# Nanobody swaps against TusB

The surface that this nanobody covers on TusB, a sulfurtransferase complex subunit from Methylomonas, combines a largely nonpolar helical face with neighbouring strands and loops. CDR1, CDR2 and several framework side chains lie against the helix, while CDR3 extends from it to the strands and loops. The binding effects described here are plausible, but they and the structures are computed, not measured.

Target sequence: MLHLLSQLPLQAEVFARMAPGDDIVLLDATVCGALRGHQDNRLLQQVMARACQVYAMRDMVEAYGLQAGRLLPGVEPIDYAGLVELTVKHPAIHSWC

Starting nanobody: QVQLVESGGGLVQAGDSLRLSCAASGRTDGIHVSAWFRQAPGKEREFVAAINWSGGSPYYADSVRGRFTISKDNAKNTVNLRMNSLKSEDTAIYYCAALEFVYDESGHIAGIHLYWGQGTQVTVSS

Structure prediction before any mutation:
Amino acid sequence: MLHLLSQLPLQAEVFARMAPGDDIVLLDATVCGALRGHQDNRLLQQVMARACQVYAMRDMVEAYGLQAGRLLPGVEPIDYAGLVELTVKHPAIHSWC
Amino acid sequence: QVQLVESGGGLVQAGDSLRLSCAASGRTDGIHVSAWFRQAPGKEREFVAAINWSGGSPYYADSVRGRFTISKDNAKNTVNLRMNSLKSEDTAIYYCAALEFVYDESGHIAGIHLYWGQGTQVTVSS
């Protein structure tokens, strides 16, 4: 399943529903939750430890004034080619408002 | 709903050029990204190129970089793929795709939808 997150704070209940092999895309303000030292880094680390991959939209990271090198290790910046490919890979997509 | 219609495919010789067009209609104001994919016989659909409607540089698969150019015409809601120096391995059905961002009243992304066109055949003979 592909999960879209667009609002902070990240909710532990949402991550509890994610399964191994799921992909997660951070959109809008949630890219800030992937900045090293952010309080939500713990949730991202836990879900990646359960074999989920976390992505952050590169242009949104840049729009919030963040540098890709400041992202939590394991979070991968992606461009829109990557987002389209993720939407093709996963038949089920869920947006968590 | 968004409808996508591709045009411009055909039979050409290796080294030739073609221009594909993708016309979007319906509720198009939420389209954030347009892309081209292709599928050769017996292969999986693969990414070719993408462009962001809000700006930024286009994106290309390595196999087409330098030969293909994606562009948009905002006034016509059309995305074009100019294909130069075509090779036999470029033979495929080319699909237009669009990502719609759905926004809530606060302007936050509340969802995305992926739309596909019907495809247009490009055949490159040696």

Numbering is sequential along each chain. Swapped residues always belong to the nanobody, and the residues they touch belong to TusB. Each step is built on and compared with the baseline, the best design so far.

## Step 1: Val33Tyr/Asn52Asp

Val33 in CDR1 rests against target Tyr80, which Asn52 in CDR2 only grazes. With tyrosine and aspartate in their places, the design ranks worse. It has no reliably modelled pose, so crowding by the larger ring is only a guess.

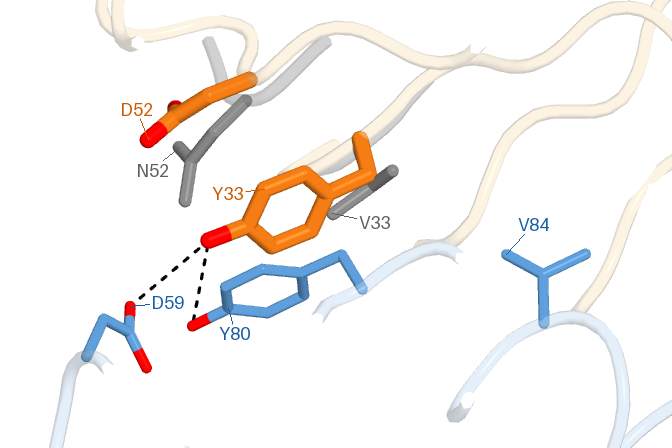
Val33Tyr/Asn52Asp, with old side chains in gray, new ones in orange, and target Asp59, Tyr80 and Val84 in blue. Each close-up shows one of several predicted models, with close polar atoms joined by dashes; only those that persist from model to model count as bonds in the text.

## Step 2: Ser57Asn/His108Arg

Ser57 in CDR2 has no lasting target contact, and His108 in CDR3 lies against Gln7. The pair of swaps is predicted to be beneficial and enters the baseline. Asn57 stays free and Arg108 keeps Gln7, but nanobody Val33, Ala50 and Ile112 now reach Val84, Ala81 and Thr87, respectively, suggesting closer seating on the helix.

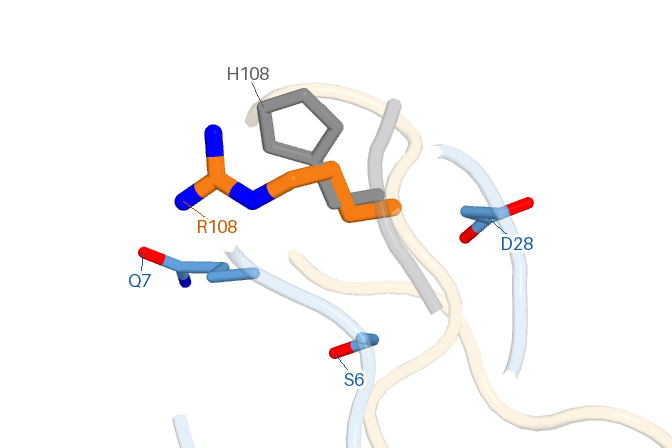
His108Arg beside target Ser6, Gln7 and Asp28.

## Step 3: Asn52Glu/Ile112Leu

Asn52 now leans on Tyr80, while Ile112 in CDR3 touches Leu4, Thr87 and Ile93. The variant ranks better and becomes the baseline. Glu52 retains Tyr80, Leu112 trades Ile93 for Leu83, and nanobody Leu114 picks up Val88. Leucine may better fit the nonpolar patch between strand and helix, though neither swap is tested alone.

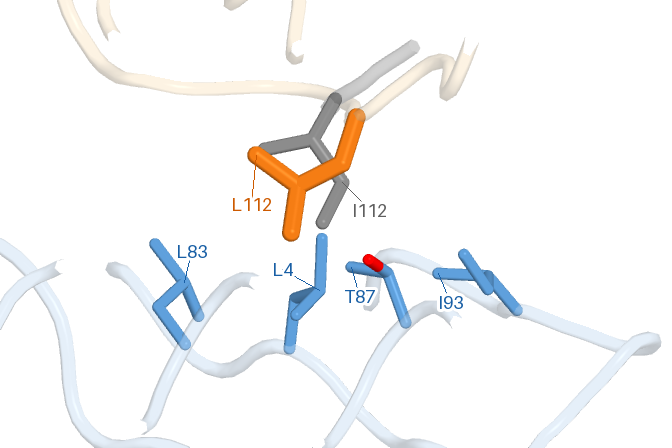
Ile112Leu among target Leu4, Leu83, Thr87 and Ile93.

## Step 4: Tyr59Asn/Arg108Lys/Ile109Arg

Tyr59 in CDR2 covers Asp79 and Ala81. In CDR3, Arg108 now rests on Ser6, and Ile109 touches Leu27 while its backbone hydrogen-bonds to Ser6 and Asp28. The result is a large predicted loss.

Asn59 bonds to Asp79, Lys108 makes only glancing contact, and Arg109 forms a salt bridge with Asp28 and a hydrogen bond to Tyr80. These polar links may not repay the lost Leu27 packing and backbone bond to Asp28.

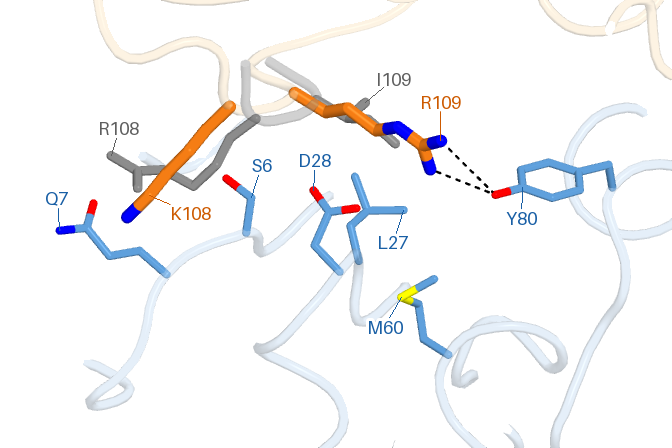
Arg108Lys/Ile109Arg with target Ser6, Gln7, Leu27, Asp28 and Tyr80.

## Step 5: His32Thr/Glu52Asn/Leu112Ile

His32 in CDR1 brushes Tyr80, Glu52 sits against it, and Leu112 contacts Leu4, Leu83 and Thr87. This combination, which undoes step 3, ranks worse. Thr32 meets Tyr80 and nanobody Phe101 gains Met60, but Ile112 shifts from Leu83 back to Ile93 and Leu114 loses Val88. That supports the Glu52/Leu112 pair without separating its members.

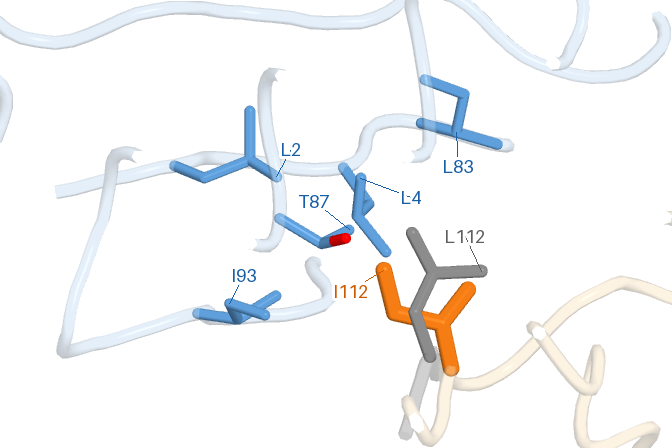
Leu112Ile near target Leu4, Leu83, Thr87 and Ile93.

## Step 6: Ala50Tyr/Arg108His/Leu112Lys

Ala50 in CDR2 just reaches Ala81, Arg108 touches Ser6, and Leu112 sits among Leu4, Leu83 and Thr87. The variant is expected to be a much weaker binder. No dependable pose emerges; a lysine charge among leucines and a bulky ring at position 50 are both possible causes.

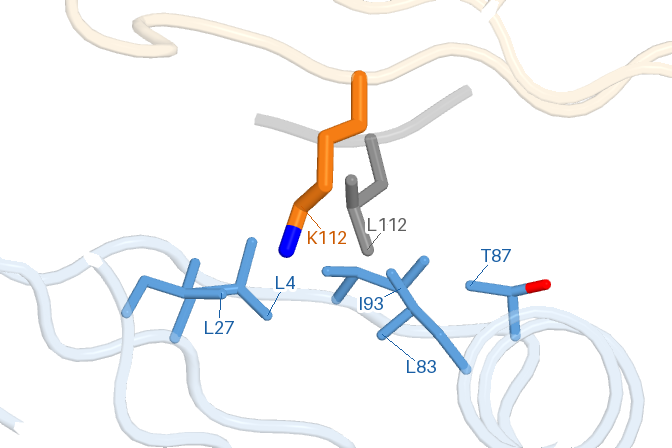
Leu112Lys laid onto the earlier design's pose, with target Leu4, Leu27, Leu83, Thr87 and Ile93.

## Step 7: Tyr59Asn/Phe101Val/Gly111Ile

Tyr59 lies over Asp79 and Ala81. In CDR3, Phe101 presses on Tyr80 and Leu83, and Gly111 skims Leu4 and Ser95. Together the swaps are predicted to be highly damaging. Asn59 bonds to Asp79, but neither Val101 nor Ile111 holds a contact, and nanobody Ile109 loses its bond to Ser6. Removing a ring and replacing a flexible glycine may unseat CDR3.

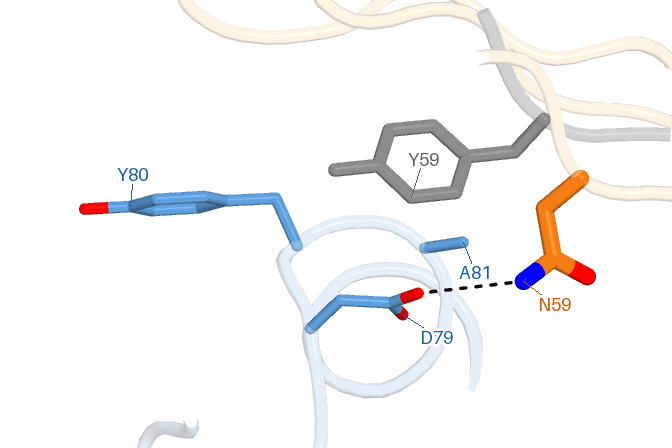
Tyr59Asn beside target Asp79, Tyr80 and Ala81.

## Step 8: Tyr59His/Arg108Asn

Tyr59 contacts Asp79 and Ala81, and Arg108 contacts Ser6. Histidine and asparagine here bring a predicted loss. His59 keeps both partners and adds a hydrogen bond to Asp79, while Asn108 moves to Gln7. The contacts offer no clear explanation.

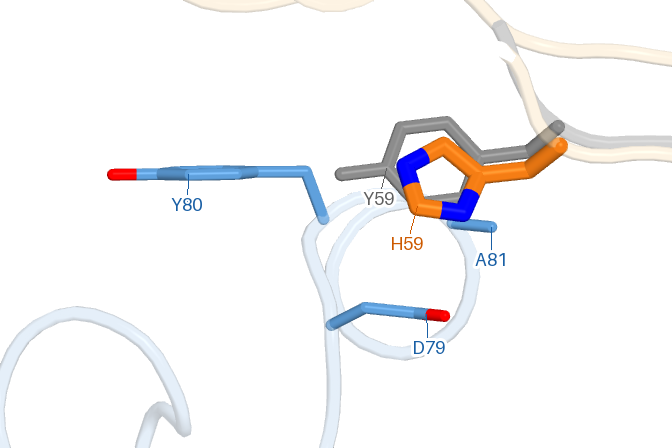
Tyr59His with target Asp79, Tyr80 and Ala81.

## Step 9: His32Val/Arg108Gln

His32 lightly touches Tyr80, and Arg108 leans on Ser6. The change is predicted to be neutral, so the baseline stays. Val32 settles against Tyr80, Gln108 hydrogen-bonds to Gln7, and nanobody Phe101 gains Met60. A positive charge at position 108 seems dispensable, unless the two swaps offset each other.

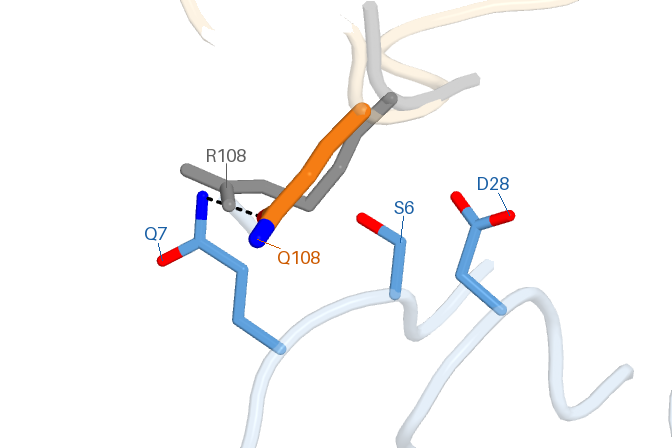
Arg108Gln near target Ser6, Gln7 and Asp28.

## Step 10: His32Phe/Leu99Phe

His32 grazes Tyr80, while Leu99 in CDR3 spans Leu83, Val84 and Thr87. The design with two phenylalanines ranks far worse. Both rings reach the helix, but nanobody Phe101 loses Tyr80, Leu112 loses Leu83, and Ala110 loses its backbone bond to Ser95. The added bulk probably displaces its neighbours.

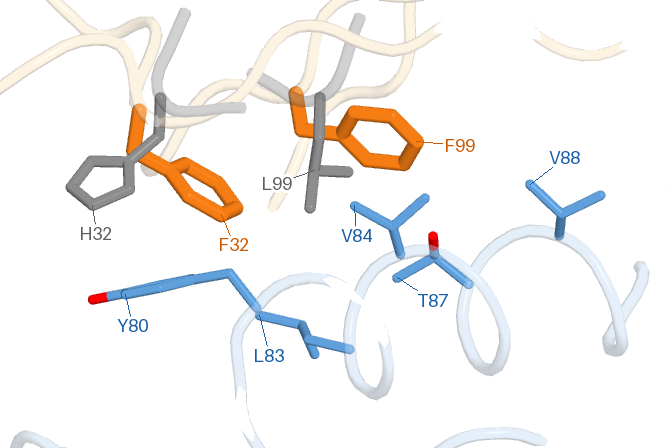
His32Phe/Leu99Phe with target Tyr80, Leu83, Val84 and Thr87.

## Step 11: Gly111Met/Leu114Phe

Gly111 passes close to Leu4 and Ser95, and Leu114 in CDR3 rests on Thr87 and Val88. Enlarging both is predicted to be strongly deleterious. Met111 scarcely meets Ser95, while Phe114 keeps both partners and adds Val84. Contacts alone do not account for the loss; the loop may need glycine's flexibility.

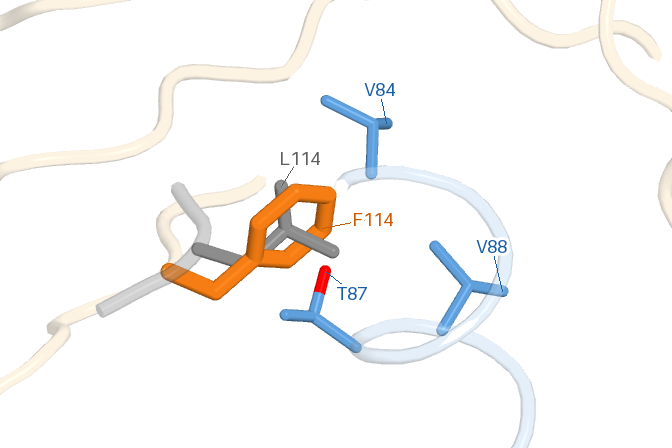
Leu114Phe beside target Val84, Thr87 and Val88.

## Step 12: Glu52Asn/Ala110Val/Leu112Pro

Glu52 touches Tyr80, the backbone of Ala110 in CDR3 bonds to Ser95, and Leu112 meets Leu4, Leu83 and Thr87. A large predicted loss follows, and the complex cannot be modelled with confidence. Proline is a plausible culprit, since it restricts the backbone and lacks leucine's reach.

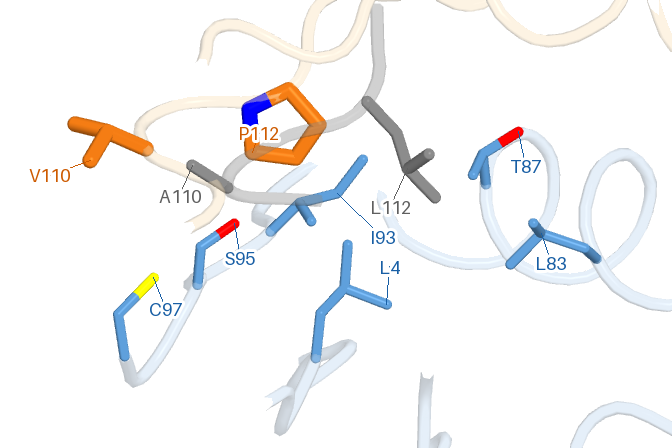
Ala110Val/Leu112Pro with target Leu4, Leu83, Thr87, Ser95 and Cys97.

## Step 13: Glu52Lys/Arg108Lys

Glu52 lies against Tyr80 and Arg108 against Ser6. With lysine at both, the design ranks far worse. Lys52 keeps Tyr80 and framework Phe37 gains Glu85, but Lys108 hardly engages and nanobody Ile109 loses its backbone bond to Asp28. Either the charge reversal at position 52 or a looser CDR3 could be responsible.

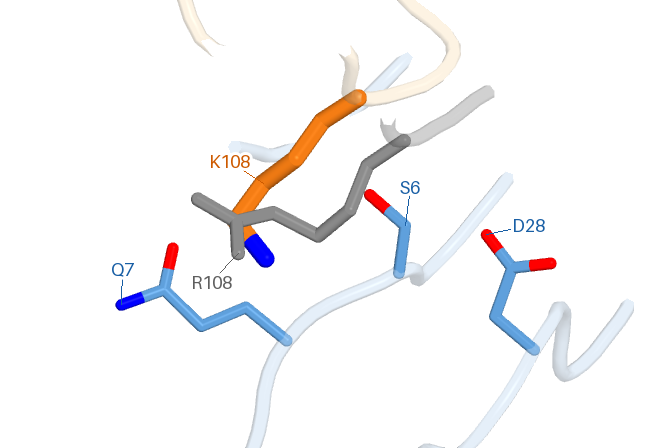
Arg108Lys beside target Ser6, Gln7 and Asp28.

## Step 14: Tyr59Trp/Ala110Leu

Tyr59 covers Asp79 and Ala81, and Ala110 holds Ser95 through its backbone. This variant is expected to bind much more weakly. Trp59 adds Tyr80 packing and a hydrogen bond to Asp79, and Leu110 keeps the Ser95 bond, so the contacts leave the loss unexplained.

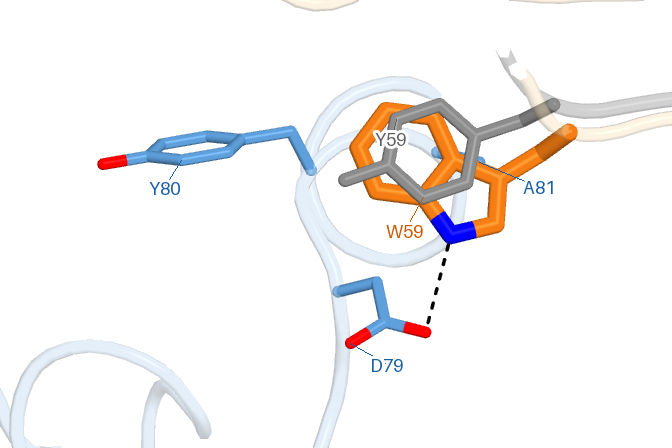
Tyr59Trp near target Asp79, Tyr80 and Ala81.

## Step 15: Glu52Met/Leu99Ile/Ile109Val

Glu52 meets Tyr80; Leu99 spans Leu83, Val84 and Thr87; Ile109 touches Leu27 and bonds to Ser6 and Asp28. The set is predicted to be severely damaging. Met52 keeps Tyr80, but Ile99 loses Thr87 and Val109 loses the Asp28 bond, perhaps loosening CDR3. In CDR1, His32 gains a bond to Tyr80, and Ala35 replaces Val33 against Val84.

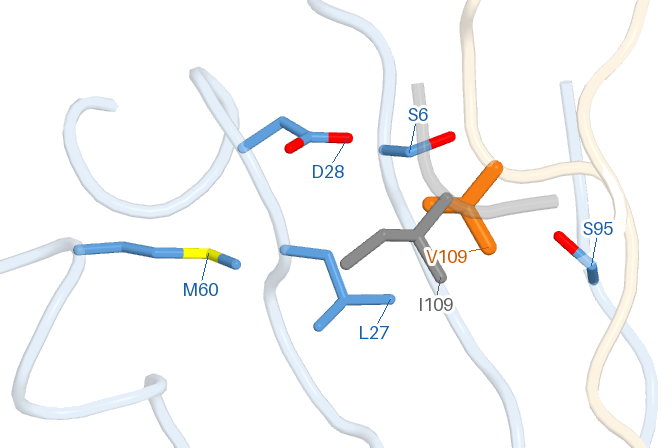
Ile109Val with target Ser6, Leu27 and Asp28.

## Step 16: Leu99Met/Phe101Thr/Gly111Asn

Leu99 contacts Leu83, Val84 and Thr87, Phe101 covers Tyr80 and Leu83, and Gly111 skims Leu4 and Ser95. The variant ranks worse. Met99 gives up Thr87, Thr101 holds no contact, Asn111 only brushes the strands, and nanobody Ile109 loses its Ser6 bond. The resemblance to step 7 suggests that Phe101, Gly111 or both help position the loop.

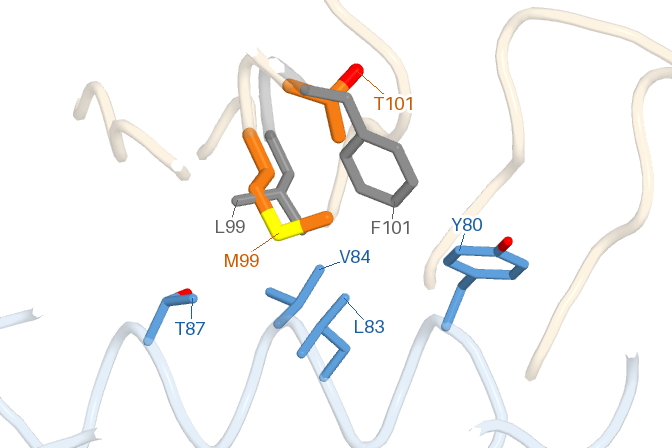
Leu99Met/Phe101Thr beside target Tyr80, Leu83, Val84 and Thr87.

## Step 17: Leu99Gln/Ile109Val

Leu99 sits on Leu83, Val84 and Thr87, while Ile109 engages Ser6, Leu27 and Asp28. These swaps are predicted to be deleterious. Gln99 hydrogen-bonds to Thr87 and the Leu83 backbone. Val109 keeps Leu27, but its backbone leaves Ser6 and Asp28 and takes over Ser95 from nanobody Ala110, which suggests that the loop has slipped.

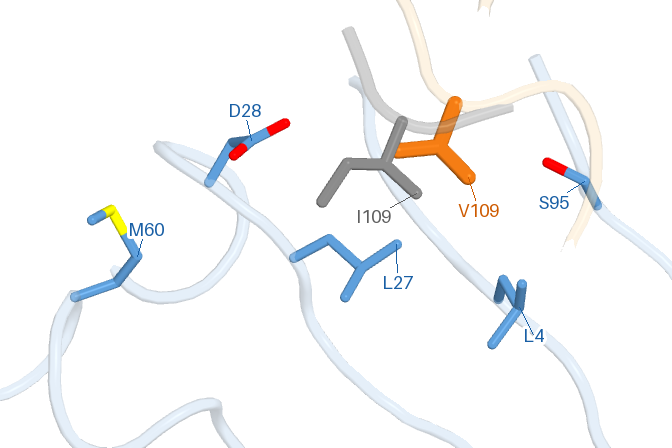
Ile109Val among target Leu4, Leu27, Asp28 and Ser95.

## Step 18: Ala50Asp/Gly111Leu/Leu114Lys

Ala50 grazes Ala81, Gly111 brushes Leu4 and Ser95, and Leu114 lies on Thr87 and Val88. The design ranks far worse and has no trustworthy pose. Two new charges facing a mostly nonpolar helix, or the loss of glycine, could explain this.

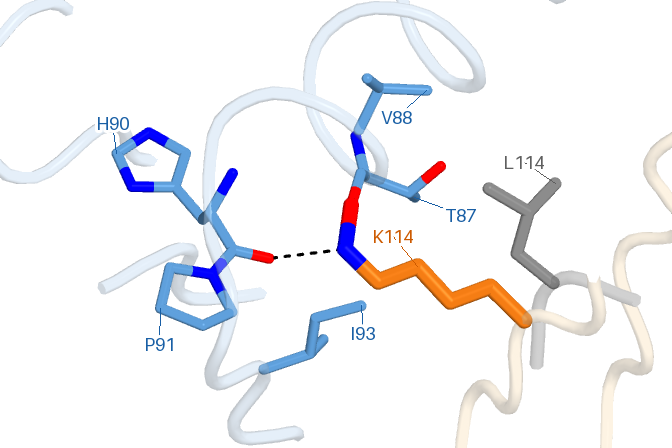
Leu114Lys near target Thr87, Val88, His90, Pro91 and Ile93.

## Step 19: His32Val/Leu99Val/Ala110Thr

His32 just reaches Tyr80, Leu99 spans Leu83, Val84 and Thr87, and Ala110 bonds to Ser95. The outcome is a predicted gain, and all three swaps are kept.

Val32 rests on Tyr80, Val99 touches only Val84, and Thr110 adds Cys97 while keeping the Ser95 bond. Nanobody Ala35 gains Val84, and Arg108 hydrogen-bonds to Ser6. Compact side chains may let the surfaces settle closer, although no single swap can be credited.

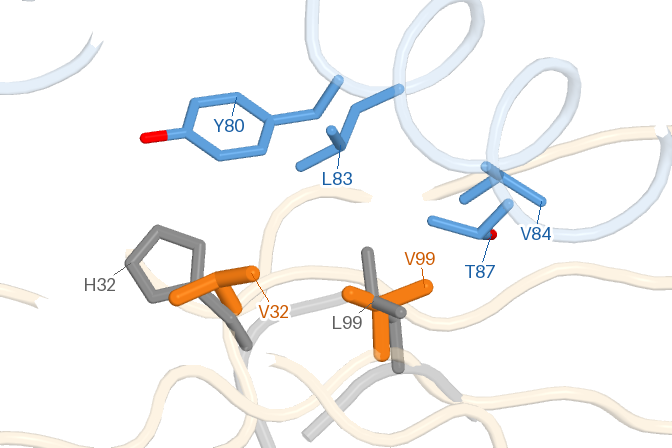
His32Val/Leu99Val with target Tyr80, Leu83, Val84 and Thr87.

## His32Val/Asn52Glu/Ser57Asn/Leu99Val/His108Arg/Ala110Thr/Ile112Leu

The best design combines steps 2, 3 and 19. It ranks far better than the starting nanobody, and its interface is confidently predicted.

Final sequence: QVQLVESGGGLVQAGDSLRLSCAASGRTDGIVVSAWFRQAPGKEREFVAAIEWSGGNPYYADSVRGRFTISKDNAKNTVNLRMNSLKSEDTAIYYCAAVEFVYDESGRITGLHLYWGQGTQVTVSS

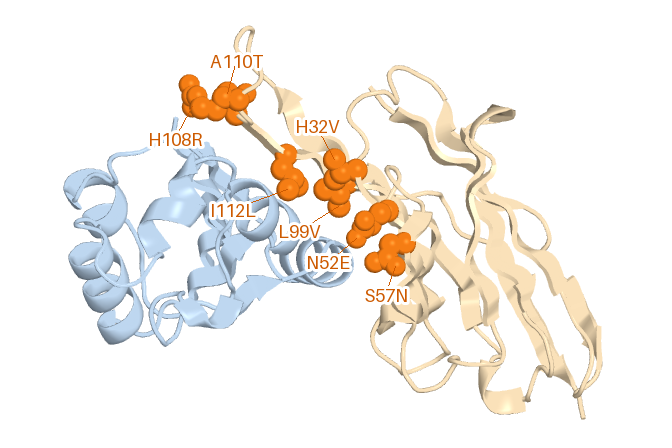
The whole final complex, with TusB in pale blue, the nanobody in pale orange, and side chains that differ from the start as orange spheres.

## What TusB wants from a binder

The predictions favor well-fitted nonpolar cover over target Tyr80, Leu83, Val84, Thr87 and Val88. The nanobody supplies it with compact valines at 32, 33 and 99, an aromatic ring at 101, and leucines at 112 and 114, supported along the helix by framework Phe37, Phe47 and Trp116. In CDR2, the favored set is a small Ala50, Glu52 against target Tyr80, and Tyr59 over target Asp79 and Ala81.

Beside the helix, the predictions favor CDR3 backbone bonds from Ile109 to target Ser6 and Asp28, and from Thr110 to target Ser95. These go with isoleucine packing against target Leu27, glycine at 111, and arginine, or possibly glutamine, at 108.

Because the swaps come in groups, warnings about single positions are inferences. Designs rank worse with added bulk at 33, 50, 99 or 111, charges at 50, 109, 112 or 114, lysine at 108, or no ring at 101. In these models, extra side-chain hydrogen bonds or a salt bridge do not make up for disturbed packing and lost backbone bonds.